Scientist: The target is a chemoreceptor zinc-binding domain-containing protein from Sulfuricurvum, possibly just one domain of it.

Its sequence is: MNDIIRDAHSRFTEISRLLQAEAGGEQSYFVHLSEATQNAYVVMNEGMCENTTVCHECAAHRDFLQSMIGIVEDLASGAPLSAAYQTALESYRRKVGEILTKIEGAIASM

The starting binder, a nanobody, is: QVQLVESGGGLVQAEGSLRLSCLVSGDTLNAEWQGWYRQAPGKQREFVARIFSDGATVYADSVRGRFTISKDNSKKTLYLQMGSLQPEDTAVYYCRLLSGRSYWGQGTQVTVSS

A model of the two together, with the target as the first chain:
Amino acid sequence: MNDIIRDAHSRFTEISRLLQAEAGGEQSYFVHLSEATQNAYVVMNEGMCENTTVCHECAAHRDFLQSMIGIVEDLASGAPLSAAYQTALESYRRKVGEILTKIEGAIASM
Amino acid sequence: QVQLVESGGGLVQAEGSLRLSCLVSGDTLNAEWQGWYRQAPGKQREFVARIFSDGATVYADSVRGRFTISKDNSKKTLYLQMGSLQPEDTAVYYCRLLSGRSYWGQGTQVTVSS
């Protein structure tokens, strides 16, 4: 239980740093973001959603991550960083902040 | 469950045209992201085109101006109209749909000869 929550914190912290630092839109950054997103999805889907009540909206967060996998895979596969992708990435940044707030609250209560 | 079936591939000469179709079974044509990827032998799968739920489109730079993505909700079909085809467009083309999960078709071969 606690290891799952701390692992989730680490994964979303990594994503947060990537999203804050990414300014140039290089394909290598999107490959790294894609890997981080897939790893966070696994932790959410197989760990957090199955084994904890830390996130009451866990299915919604998991579904959001799955949609982000697709968007980031497009970018990692050569899609240009259009306005629609920029909007999606901004929503991703905001959602990661929300998820981290919930996880950090759960950690503080441990 | 969702299934995607591509059709319309084949052999065509350079500067020719093809229209690919992707028939979507299941209730997913309202999907957030629908698009086409391709994979040439020995290369990684690459993005070709995406259409969003509001109708906005995005194209890879290598195909912009030559390819057009569209959808017909009444026929549950996603299209890729390919014009001015070049040998480097030779690949297996896959349609993809994202609706809660990622769904892929089996692919259709496009071969452009000189």

Where is the site?

Colleague: It spans the target's Gln66 to Tyr85, covering helical segments and the loop between them. Both chains are numbered sequentially, without an antibody numbering scheme. All structures and outcomes here are computed, not measured.

Scientist: The binder's Phe52, in CDR2, rests against the target's Ala84 and Tyr85. Is the Phe52 to Arg variant a better binder?

Colleague: No, it's predicted to be far poorer. No reliable binding pose emerges, probably because a charged group suits this hydrophobic patch badly.

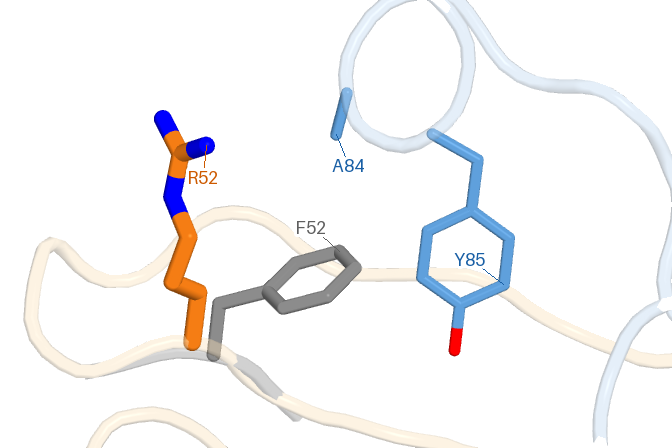
Phe52 to Arg near Ala84 and Tyr85, with the old side chain gray, the new one orange and target residues blue. Here and below, any dashes link polar atoms that lie close in one sampled model; the discussion ignores those that don't recur across predictions.

Scientist: True or false: Phe52 to Met, at the same patch, binds less tightly than the parent sequence, our best so far.

Colleague: False; predicted binding is roughly equal. Methionine only grazes the target's Ala84, but a long, nonpolar chain may be an adequate substitute. Phenylalanine stays.

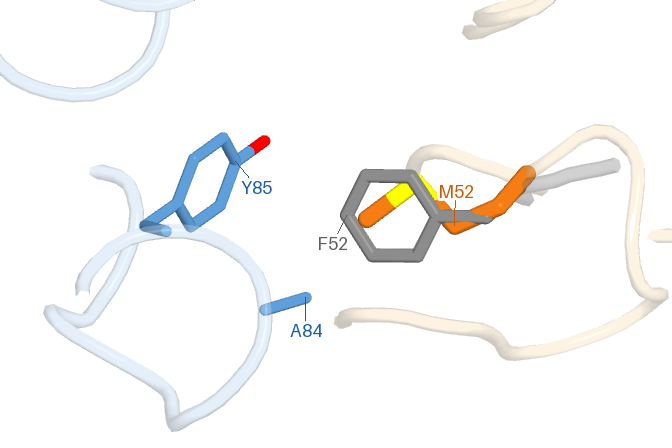
Phe52 to Met beside the target's Ala84 and Tyr85.

Scientist: Ala56, also in the binder's CDR2, has no consistent target contact. Does Ala56 to Val improve binding?

Colleague: Yes, according to the prediction, so it joins the parent sequence. Valine just brushes the target's Ala84. The binder's Phe52 now reaches target Ile71 in place of Trp33, and its Phe47 gains a backbone hydrogen bond to target Ser77. Its Tyr37 loses contact with that serine and a hydrogen bond to the target's Asp74 backbone. The benefit may come from this resettling.

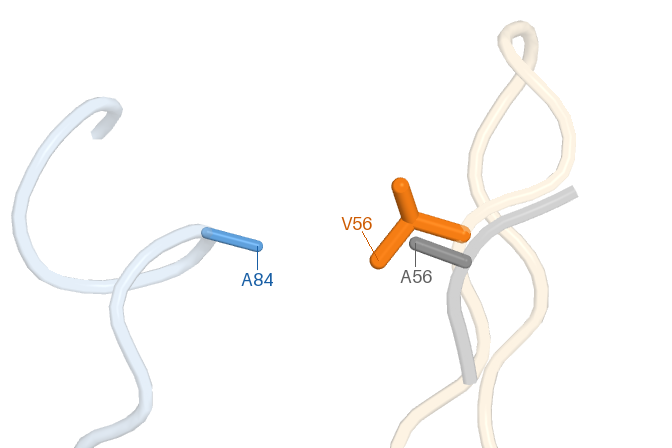
Ala56 to Val beside the target's Ala84.

Scientist: The binder's Gly100, in CDR3, skims the target's Gln66. How does Gly100 to His change affinity?

Colleague: The prediction leaves it about unchanged. Histidine also only skims Gln66, apparently adding little, so glycine stays.

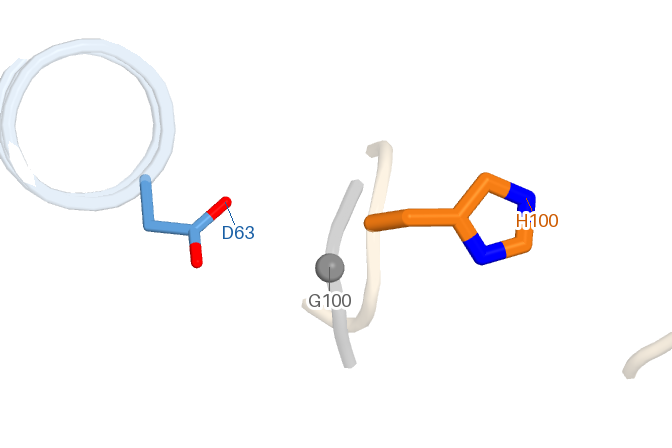
Gly100 to His near the target's Asp63.

Scientist: Tyr59, in the binder's CDR2, lightly touches the target's Pro80. Is the Tyr59 to Trp variant a better binder?

Colleague: No, it's predicted to be poorer, and is dropped. Tryptophan touches Pro80 just as lightly, while the binder's Phe47 loses its added bond to target Ser77. The larger ring may disturb the neighboring framework.

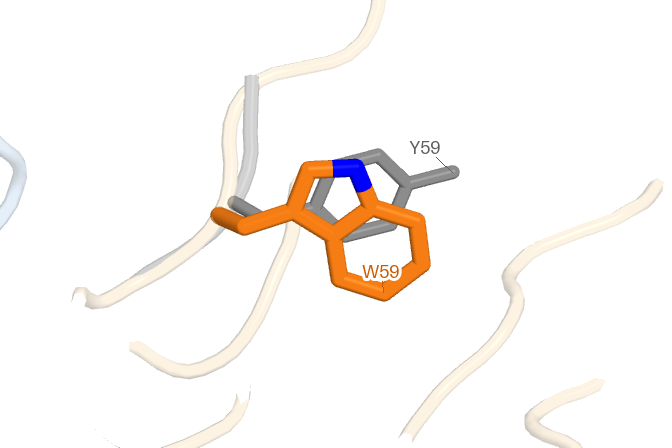
Tyr59 to Trp, with no target residue close enough to draw.

Scientist: In the parent sequence, CDR3's Leu98 lies against the target's Gln66 and Ser67. True or false: Leu98 to Asp binds less tightly.

Colleague: True, predicted binding is weaker. Aspartate gives up that packing and merely grazes target Gly70, and the binder's Phe47 again loses its added bond to Ser77. A short, charged side chain probably covers this helix surface poorly.

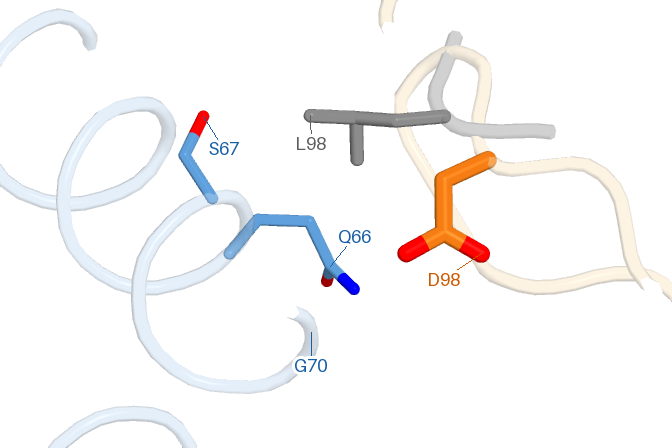
Leu98 to Asp beside the target's Gln66, Ser67 and Gly70.

Scientist: The binder's Arg50, in CDR2, forms a salt bridge with the target's Asp74. Does Arg50 to Tyr improve binding?

Colleague: No, it makes predicted binding much worse. The complex has no dependable pose, likely because tyrosine cannot supply the positive charge that pairs with Asp74.

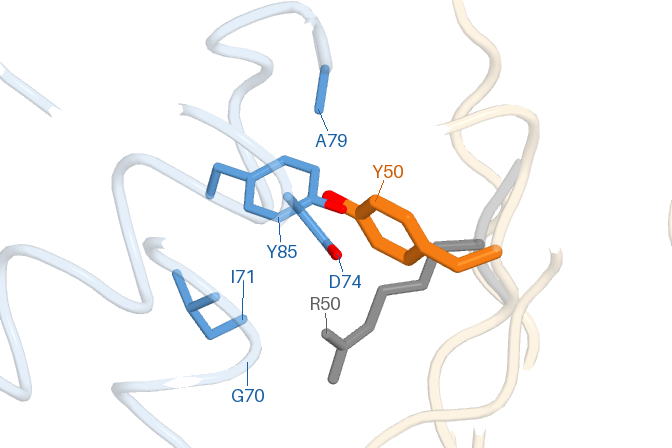
Arg50 to Tyr, laid onto the parent's pose near the target's Gly70, Ile71, Asp74, Ala79 and Tyr85.

Scientist: How does Arg50 to Gln, at that same salt bridge, change affinity?

Colleague: It's predicted to lower it sharply, again without a trustworthy pose. Glutamine can donate hydrogen bonds but is shorter and neutral, so polarity alone seems insufficient.

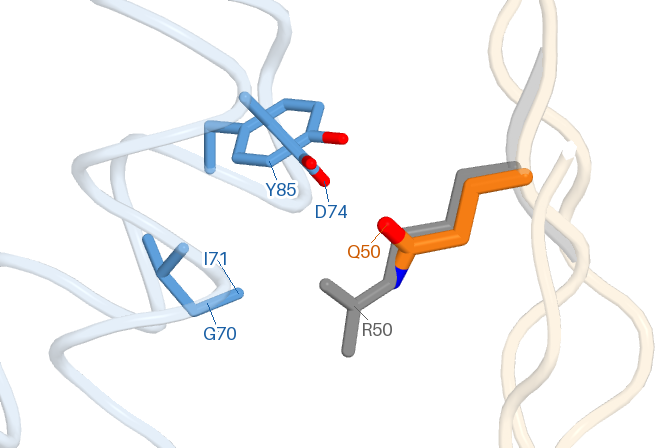
Arg50 to Gln, laid onto the parent's pose near the target's Gly70, Ile71, Asp74 and Tyr85.

Scientist: Back to the binder's Gly100, at the edge of target Gln66. Is the Gly100 to Arg variant a better binder?

Colleague: No, they're predicted to be on par, so glycine remains. Arginine brushes the target's Tyr41 and Gln66, apparently too lightly to matter.

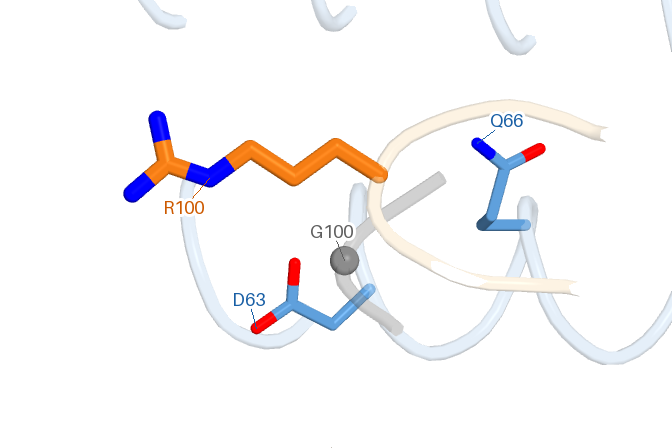
Gly100 to Arg near the target's Asp63 and Gln66.

Scientist: Arg96, in the binder's CDR3, makes a salt bridge with the target's Glu73. True or false: Arg96 to Lys binds less tightly.

Colleague: False; computed binding is roughly equal. Lysine preserves the bridge, suggesting that either positive side chain serves. The parent sequence keeps arginine.

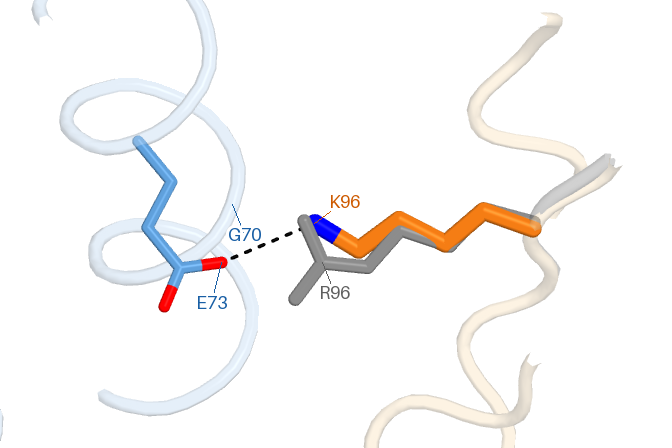
Arg96 to Lys beside the target's Gly70 and Glu73.

Scientist: The binder's Arg101, in CDR3, now only grazes the target's Gln66. Does Arg101 to Lys improve binding?

Colleague: No, it's predicted to be roughly neutral and isn't kept. Lysine offers the same charge and the same faint contact.

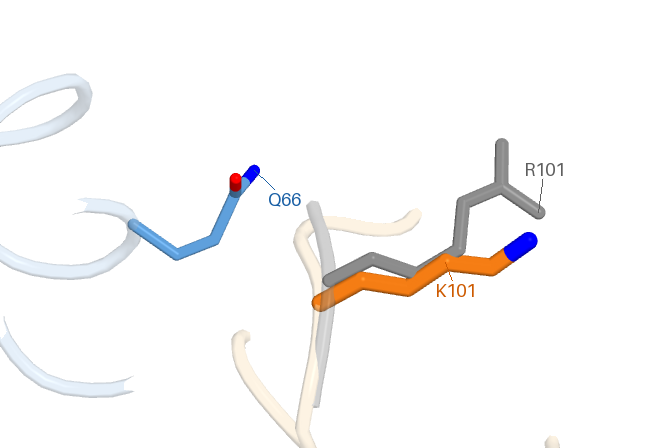
Arg101 to Lys beside the target's Gln66.

Scientist: Take the binder's Leu98 again, against target Gln66 and Ser67. How does Leu98 to Tyr change affinity?

Colleague: Predicted affinity falls steeply. Yet tyrosine keeps that packing and hydrogen-bonds to the Ser67 backbone, while the binder's Trp33 and Arg50 gain contact with target Gly70 and Tyr85, respectively. These contacts don't explain the loss; perhaps a rigid ring fits awkwardly.

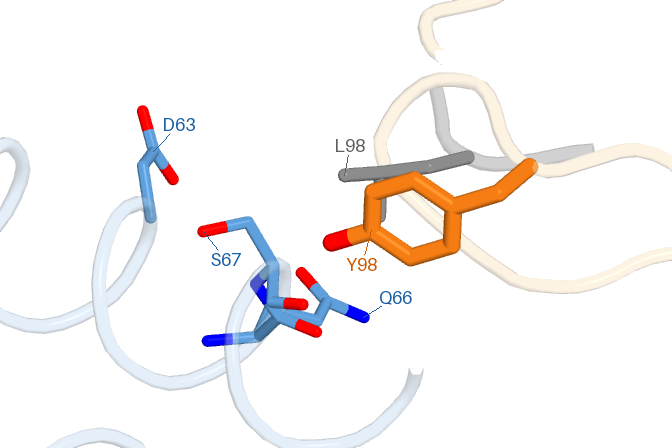
Leu98 to Tyr near the target's Asp63, Gln66 and Ser67.

Scientist: Is the Leu98 to His variant, on that same surface, a better binder than the parent sequence?

Colleague: No, it's predicted to be far poorer. Histidine still lies against target Gln66 and Ser67. The binder's Glu32 hydrogen-bonds to Ser67, its Trp33 meets target Gly70, and its Arg50 bonds to that glycine's backbone, but its Phe52 leaves target Tyr85. As with tyrosine, a ring may shift the fit unfavorably despite new hydrogen bonds.

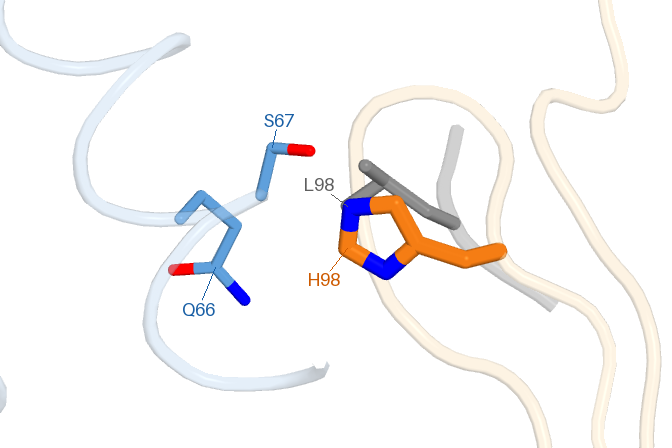
Leu98 to His beside the target's Gln66 and Ser67.

Scientist: Thr28, in the binder's CDR1, makes no lasting target contact. True or false: Thr28 to Val binds less tightly.

Colleague: False; modelled binding is about the same. Valine makes no lasting contact either, which likely explains it. Threonine stays.

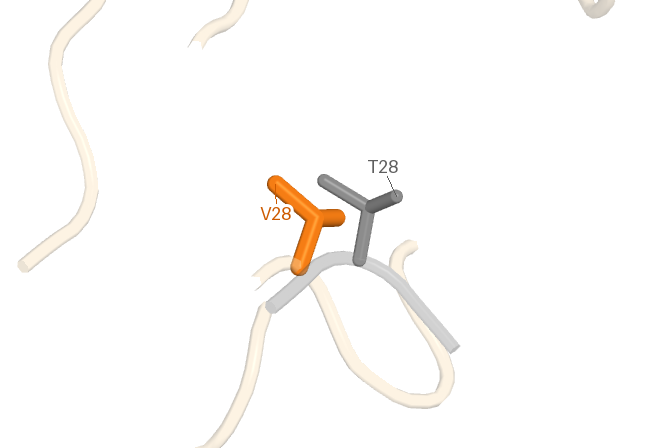
Thr28 to Val, with no target residue near enough to show.

Scientist: Returning to the binder's Arg50 and its bridge to target Asp74, does Arg50 to Leu improve binding?

Colleague: No, predicted binding is much worse, with no credible pose. Aromatic, polar and aliphatic replacements all fare alike, pointing to the lost charge as the likely cause.

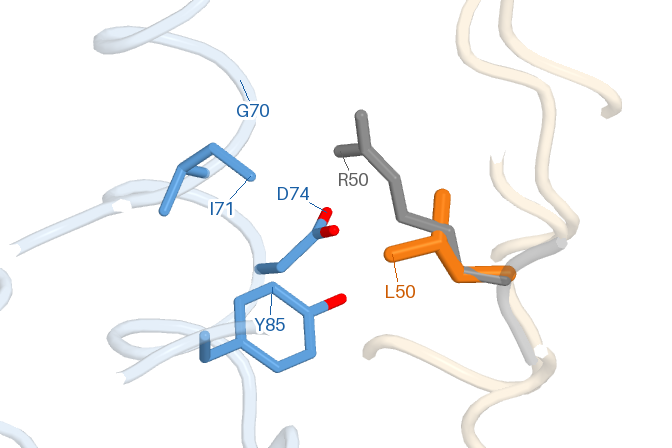
Arg50 to Leu, laid onto the parent's pose near the target's Gly70, Ile71, Asp74 and Tyr85.

Scientist: Ser102, in the binder's CDR3, makes slight contact with the target's Gln66. How does Ser102 to His change affinity?

Colleague: It's predicted to raise it, so this variant becomes the parent sequence. Histidine hydrogen-bonds to the Gln66 backbone. Its longer reach probably spans a gap that serine cannot.

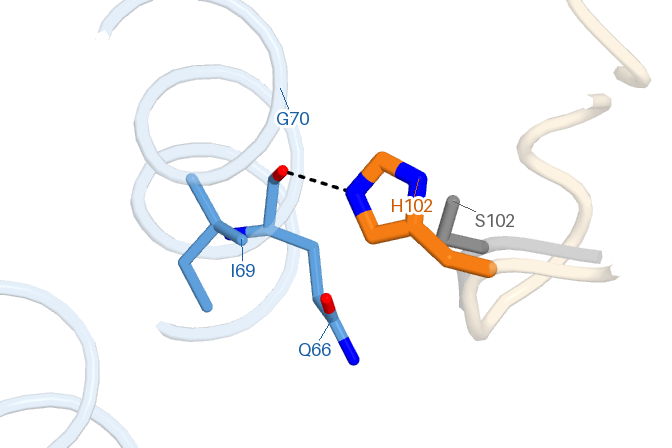
Ser102 to His beside the target's Gln66, Ile69 and Gly70.

Scientist: The binder's Phe52 now sits against the target's Ile71, Ala84 and Tyr85. Is the Phe52 to Val variant a better binder?

Colleague: No, it's predicted to be far poorer. Valine only brushes Ala84. The binder's Trp33 picks up Ile71 and Tyr85, and its Tyr37 regains the bond to the target's Asp74 backbone. However, its Phe47 loses the added bond to target Ser77, and its Leu98 comes off target Gln66 and Ser67. Valine is nonpolar like methionine, but seems too short to fill the patch.

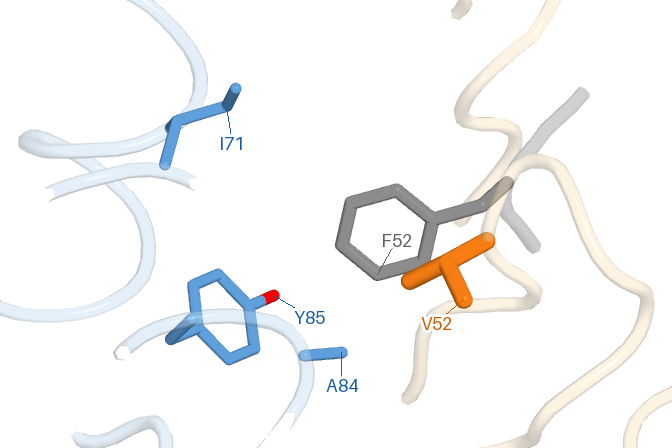
Phe52 to Val near the target's Ile71, Ala84 and Tyr85.

Scientist: The binder's Arg101 still just skims target Gln66. True or false: Arg101 to Asn binds less tightly than the parent sequence.

Colleague: False; predicted binding is roughly equal, so arginine stays. Asparagine hydrogen-bonds to Gln66, as does the backbone of the binder's Gly100. Such bonds may do little more than replace bonds to water.

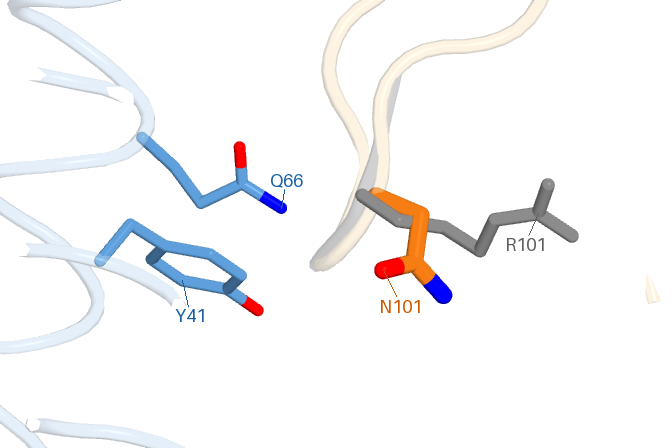
Arg101 to Asn near the target's Tyr41 and Gln66.

Scientist: With His102 in place and Arg101 grazing target Gln66, does Arg101 to Lys improve binding?

Colleague: No, the prediction is again roughly neutral, and the mutation isn't kept. Lysine makes the same glancing contact, so the position appears tolerant.

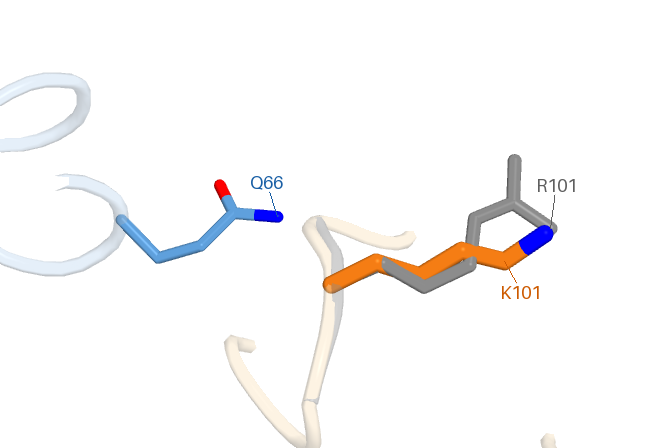
Arg101 to Lys next to the target's Gln66.

Scientist: Which design is best overall?

Colleague: The one carrying Ala56 to Val and Ser102 to His. It's predicted to bind far better than the starting design, with a confidently modelled interface.

Its sequence is: QVQLVESGGGLVQAEGSLRLSCLVSGDTLNAEWQGWYRQAPGKQREFVARIFSDGVTVYADSVRGRFTISKDNSKKTLYLQMGSLQPEDTAVYYCRLLSGRHYWGQGTQVTVSS

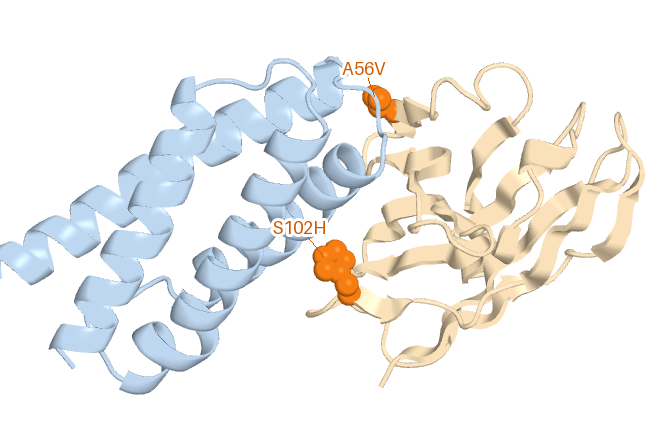
The whole final complex, with the target pale blue, the binder pale orange and side chains that differ from the start as orange spheres.

Scientist: What does this target want from a binder?

Colleague: The predictions favor positive charges facing its acidic helix residues: arginine at binder position 50 for Asp74, and arginine or lysine at 96 for Glu73. They favor a large nonpolar side chain at 52, phenylalanine or possibly methionine, for the target's Ile71, Ala84 and Tyr85, with valine nearby at 56. By the target's Gln66, they favor leucine at 98 for packing and histidine at 102 for a hydrogen bond to the backbone.

Other binder contacts go untested by mutation: Tyr37 bonds to target Asp74, Phe47 covers Asp74 and Ser77 through Ala79, and Val58 meets Pro80, Ser82 and Tyr85.

The predictions argue against a neutral residue at binder position 50, arginine or valine at 52, tryptophan at 59, and aspartate or a ring at 98. The mutations at 28, 100 and 101 make little predicted difference, even when they add hydrogen bonds.